Nanobody design against a Rhizoctonia solani DRBM domain-containing protein

Target sequence: MAGAYQFQSPTQYLTYHAQLQEWADRNHVLLEWQLLQTEYVNGVSVHSVCPSIAGNRVTWAVGRGRQMKHAKDASAEVLINTPGALSQALNGRG

Starting nanobody, numbered sequentially rather than by an antibody scheme: QVQLQESGGGLVQAGGSLRLSCAASGSTSSIVLTGWYRQAPGKEREQVAGIASDDFTAYADSVKGRFTISRDNDTVYLQMNSLKPEDTAVYYCAARAFSPDYNTGLLKYWGQGTQVTVSS

All structures and mutation effects here are computed predictions, not measurements.

Round 1. Where does Tyr102Ala stand relative to the starting design, the first incumbent, in binding the target?

Prediction: Far behind. In the nanobody's CDR3 loop, Tyr102 lies against target Val46, Arg64, Gly65 and Arg66, hydrogen bonds to Arg64 and pairs backbones with Arg66. With alanine, no reliable binding arrangement emerges. Alanine could still pair backbones, so the missing side chain probably anchors the loop.

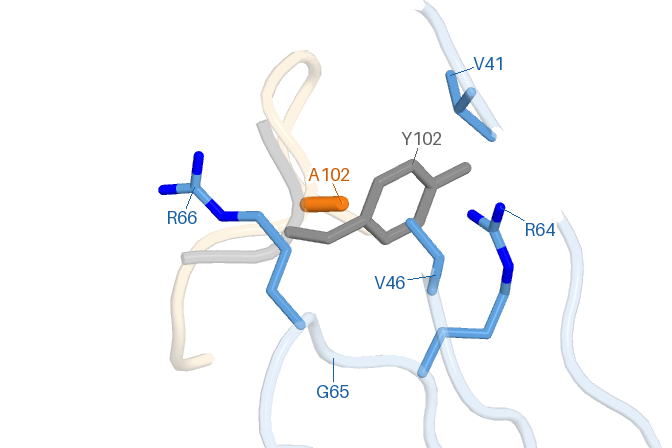
Tyr102Ala near target Val46, Arg64, Gly65 and Arg66, with the old side chain gray, the new one orange and target residues blue. Here and below, any dashes link polar atoms that lie close in one sampled model; the text counts only contacts that most of the models share.

Round 2. Does Leu33Phe hurt the nanobody's binding?

Prediction: Yes, severely. Leu33 in CDR1 rests against Val78 and Asn81 on a target helix, whereas the phenylalanine variant cannot be placed with confidence. Both side chains are hydrophobic, so the likely difficulty is fitting a larger, rigid ring.

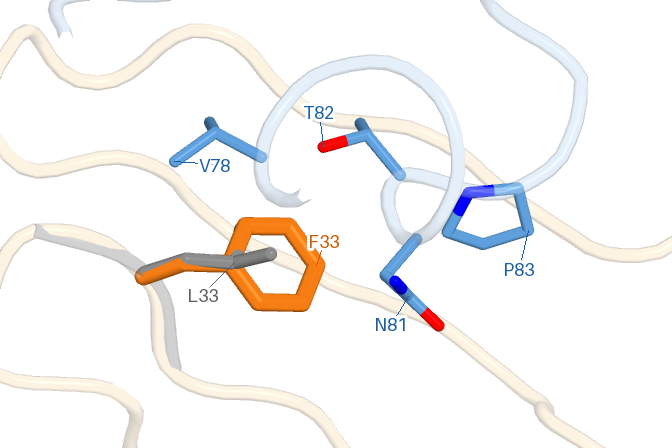
Leu33Phe, overlaid on the earlier design's pose, near target Val78 and Asn81.

Round 3. Can Leu33Tyr be regarded as beneficial for engaging the target?

Prediction: No, it is highly detrimental. Leucine's contacts with target Val78 and Asn81 again give way to an uncertain pose. A hydroxyl able to hydrogen bond does not rescue the ring, reinforcing the inference that space is limited here.

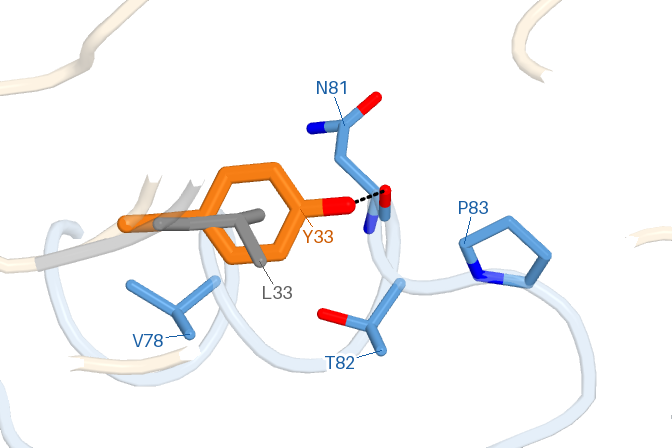
Leu33Tyr near target Val78 and Asn81.

Round 4. With Asn103Val, would the nanobody hold the target more firmly?

Prediction: No, about as firmly as before. Asn103 in CDR3 only grazes target Arg66 and His70, and valine makes fuller contact with both. A nonpolar group may gain little between such polar neighbors. The starting design remains the incumbent.

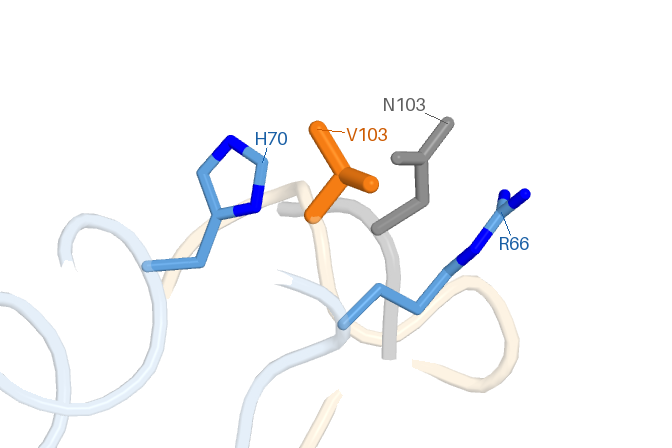
Asn103Val near target Arg66 and His70.

Round 5. How does Ala52Tyr compare with the incumbent in binding?

Prediction: It falls behind. Ala52 in CDR2 touches target Trp60. Tyrosine keeps that contact, reaches Val78 and Thr82 and hydrogen bonds to Thr82, but the nanobody's Leu33 loses touch with target Asn81. The ring may disturb the neighboring fit by more than its new contacts repay.

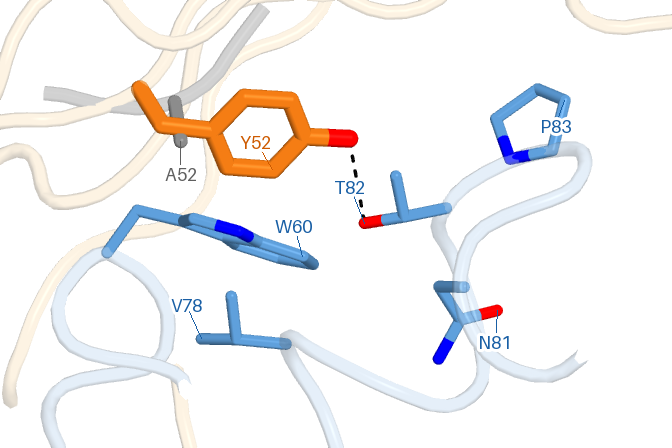
Ala52Tyr near target Trp60, Val78 and Thr82.

Round 6. Does Asn103Ser weaken binding?

Prediction: No, it helps. Where asparagine merely brushed target Arg66 and His70, serine hydrogen bonds through its backbone to His70. In CDR2, Ser53 also replaces Asp54 as a contact for target Trp60. The small polar side chain may let CDR3 settle into a better bonding geometry. This variant becomes the incumbent.

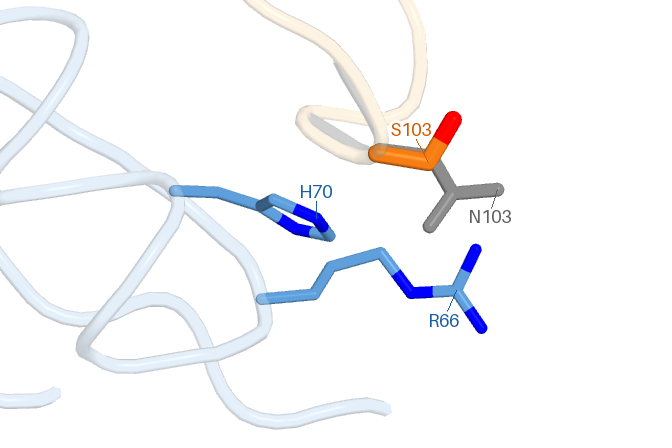
Asn103Ser near target Arg66 and His70.

Round 7. Is Arg96Asp beneficial for target engagement?

Prediction: No, it is strongly detrimental. Arg96 in CDR3 lies along target Glu77 and Asn81, forming a salt bridge with the first and a hydrogen bond with the second. Aspartate loses these interactions and puts a negative charge near Glu77, so repulsion probably compounds the lost contact. Target Trp60 also switches back from the nanobody's Ser53 to Asp54.

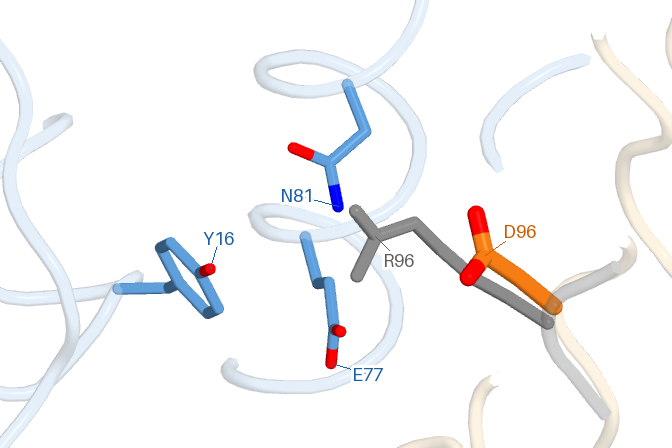
Arg96Asp near target Glu77 and Asn81.

Round 8. Would Asp54Glu give a firmer hold on the target?

Prediction: Yes, a firmer one. In the incumbent, Asp54 of CDR2 has no consistent partner. Glutamate meets target loop residues Thr59 and Trp60 and hydrogen bonds to Thr59. The charge is unchanged, so the extra methylene's reach is the likely advantage. Elsewhere, the nanobody's Ala58 regains contact with target Pro83, while its Leu33 leaves target Val78. The incumbent now carries Asn103Ser + Asp54Glu.

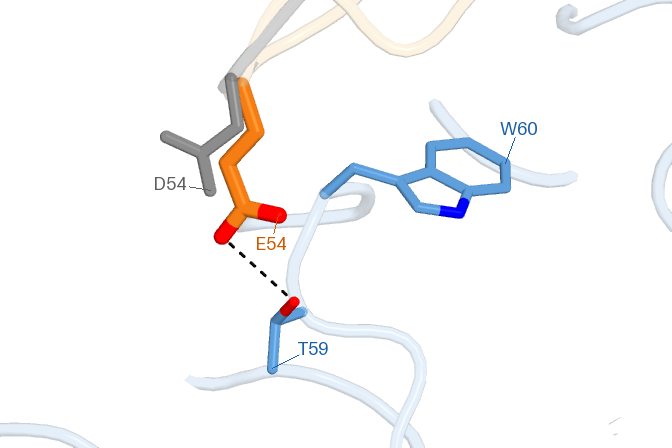
Asp54Glu near target Thr59 and Trp60.

Round 9. Where does Arg96Gln stand against the incumbent in binding?

Prediction: Far behind. Glutamine hydrogen bonds to target Glu77 and Asn81, but lacks arginine's salt bridge and its close packing with both residues. There is no charge repulsion this time, which suggests that hydrogen bonds alone cannot replace what arginine supplies.

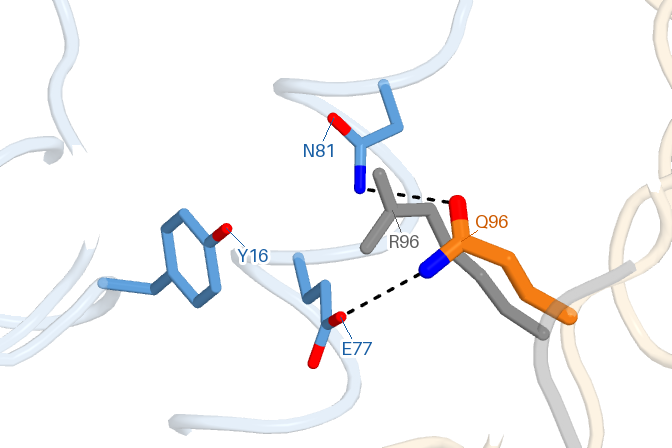
Arg96Gln near target Glu77 and Asn81.

Round 10. Does Ala58Gly harm binding?

Prediction: No, it helps. Ala58 in CDR2 presses against target Pro83, while glycine only skims Thr82 and Pro83. Next door, the nanobody's Tyr59 recovers the backbone-to-backbone hydrogen bond with Pro83 seen in the starting design, although its Tyr102 loses packing against target Arg66. Removing the methyl group may give the backbones room or flexibility to pair. The incumbent becomes Asn103Ser + Asp54Glu + Ala58Gly.

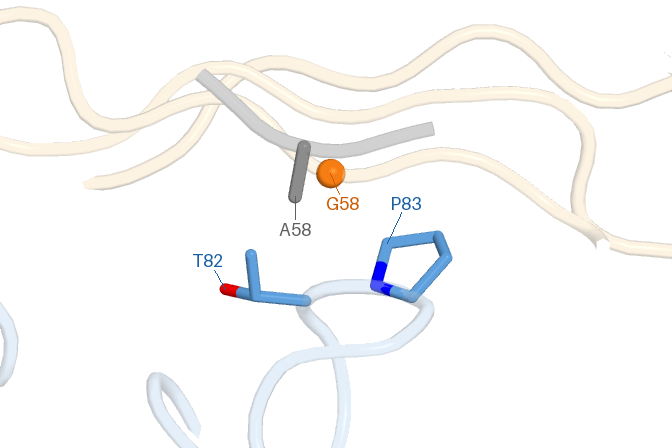
Ala58Gly near target Thr82 and Pro83.

Round 11. Can Leu106Phe be considered beneficial for binding?

Prediction: No, it is detrimental. Leu106 in CDR3 sits against Ala74 and Glu77 on the target helix, and its backbone hydrogen bonds to Glu77. Phenylalanine touches both and adds Val78, but the hydrogen bond disappears. The bulkier ring plausibly pushes the backbone out of position.

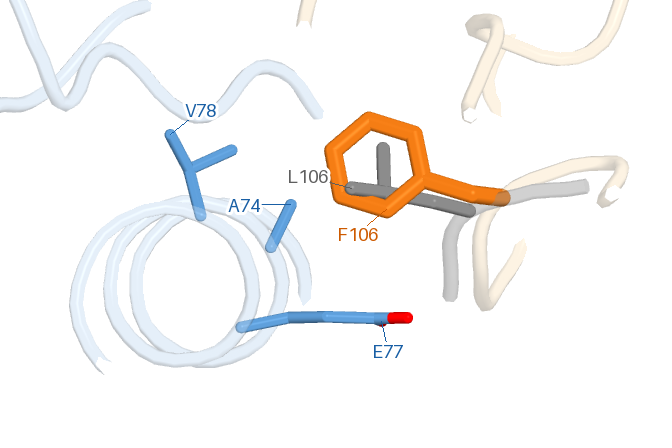
Leu106Phe near target Ala74, Glu77 and Val78.

Round 12. With Thr104Leu, would the nanobody grip the target more tightly?

Prediction: No, about as tightly as before. Threonine and leucine at this CDR3 position both make only glancing contact with target His70. The added hydrophobic surface appears to find nothing to cover, and the incumbent stays.

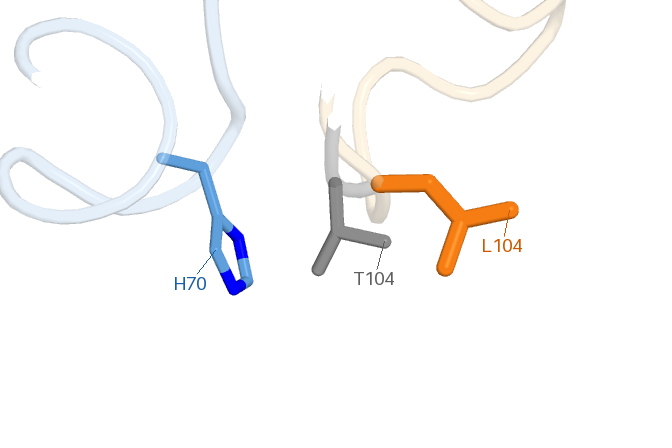
Thr104Leu near target His70.

Round 13. How does Arg96Leu rank against the incumbent in binding?

Prediction: Level with it. Leucine keeps contact with target Glu77 but gives up the salt bridge and the interactions with Asn81, and the nanobody's Ser103 loses its bond to target His70. The contacts do not fully explain why this costs so little. Since aspartate and glutamine fare badly, the nonpolar bulk shared by leucine and arginine's stem may matter more than positive charge. Arg96 is retained.

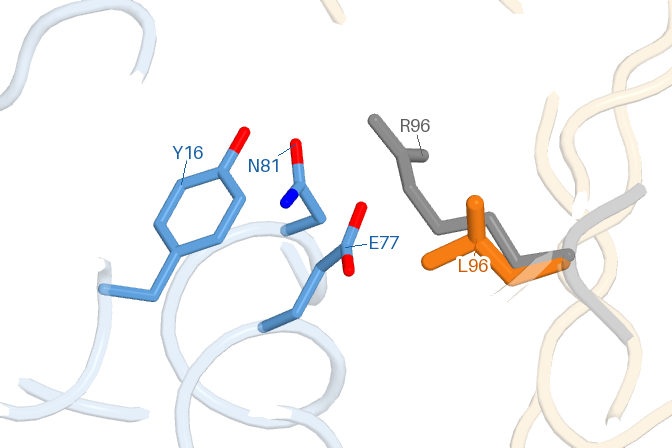
Arg96Leu near target Glu77 and Asn81.

Round 14. Does Ser103Asp hurt binding?

Prediction: No, binding is essentially unchanged. Aspartate keeps serine's backbone hydrogen bond to target His70, and the nanobody's Tyr102 regains packing against target Arg66. A backbone bond needs no particular side-chain group, which may explain the tie. Asparagine and valine lacked this bond, though size alone cannot explain why. Ser103 stays.

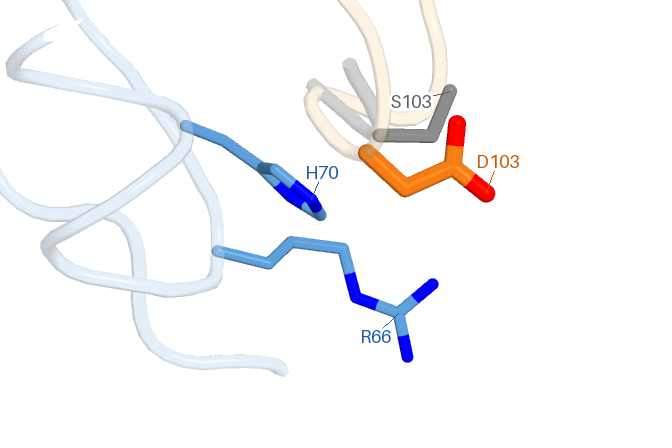
Ser103Asp near target Arg66 and His70.

Round 15. Is Gly50Lys beneficial for engaging the target?

Prediction: No, it is very detrimental. Gly50 in CDR2 is only just in contact with target Pro83, and with lysine no dependable pose is found. A long, charged side chain probably has no room here, so a faint contact need not mean free space.

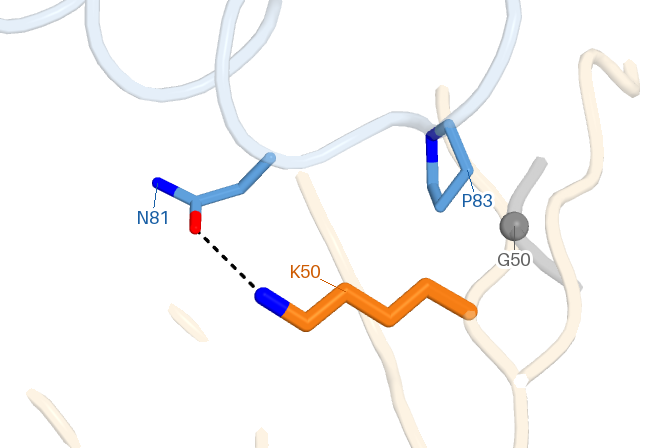
Gly50Lys near target Asn81 and Pro83.

Round 16. Would Ser53Val make the nanobody hold on more firmly?

Prediction: No, about equally firmly. Serine and valine at this CDR2 position both lie against target Trp60. Valine is more hydrophobic but gains no new partner, suggesting that either small side chain will do. The incumbent is unchanged.

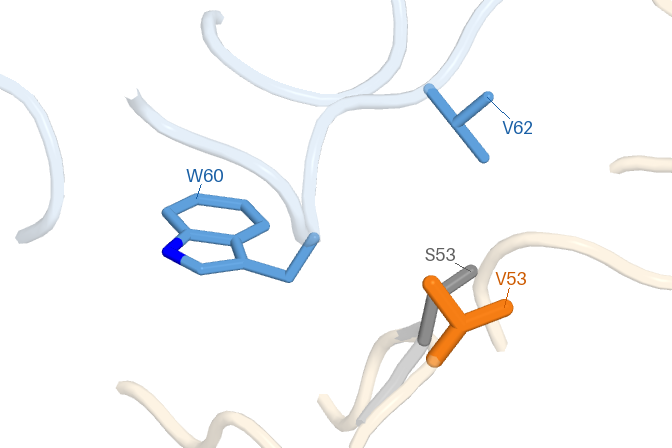
Ser53Val near target Trp60 and Val62.

The best design overall is Asp54Glu + Ala58Gly + Asn103Ser, predicted to bind far better than the starting nanobody and modelled with a confident interface.

Final sequence: QVQLQESGGGLVQAGGSLRLSCAASGSTSSIVLTGWYRQAPGKEREQVAGIASEDFTGYADSVKGRFTISRDNDTVYLQMNSLKPEDTAVYYCAARAFSPDYSTGLLKYWGQGTQVTVSS

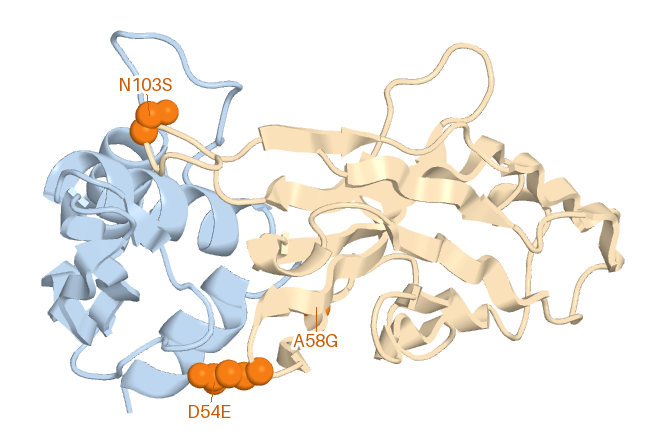
The whole final complex, with the target pale blue, the nanobody pale orange and the side chains changed from the start as orange spheres.

What does this target want from a binder? Along the target strand around Arg64, the predictions favor the large side chain of the nanobody's Tyr102, with Phe98 alongside, though the latter was never varied. Against the target helix from Ala74 to Asn81, they favor leucine over aromatic rings at nanobody positions 33 and 106, and arginine or leucine at 96. Near target His70, they favor serine or aspartate at nanobody position 103, both of which allow a backbone hydrogen bond.

Around target Thr59 and Trp60, the predictions favor alanine over tyrosine at nanobody position 52 and the reach of glutamate at 54, while 53 accepts serine or valine. Beside target Pro83, they favor glycine at nanobody positions 50 and 58, with the Tyr59 backbone free to pair with the target's.

The changes they disfavor in the nanobody are trimming Tyr102 to alanine, placing aspartate or glutamine at 96, and adding bulk at 33, 50, 52 or 106. Extra contact alone brings no predicted gain here, whereas each modelled improvement comes from a modest side-chain change accompanied by an added hydrogen bond.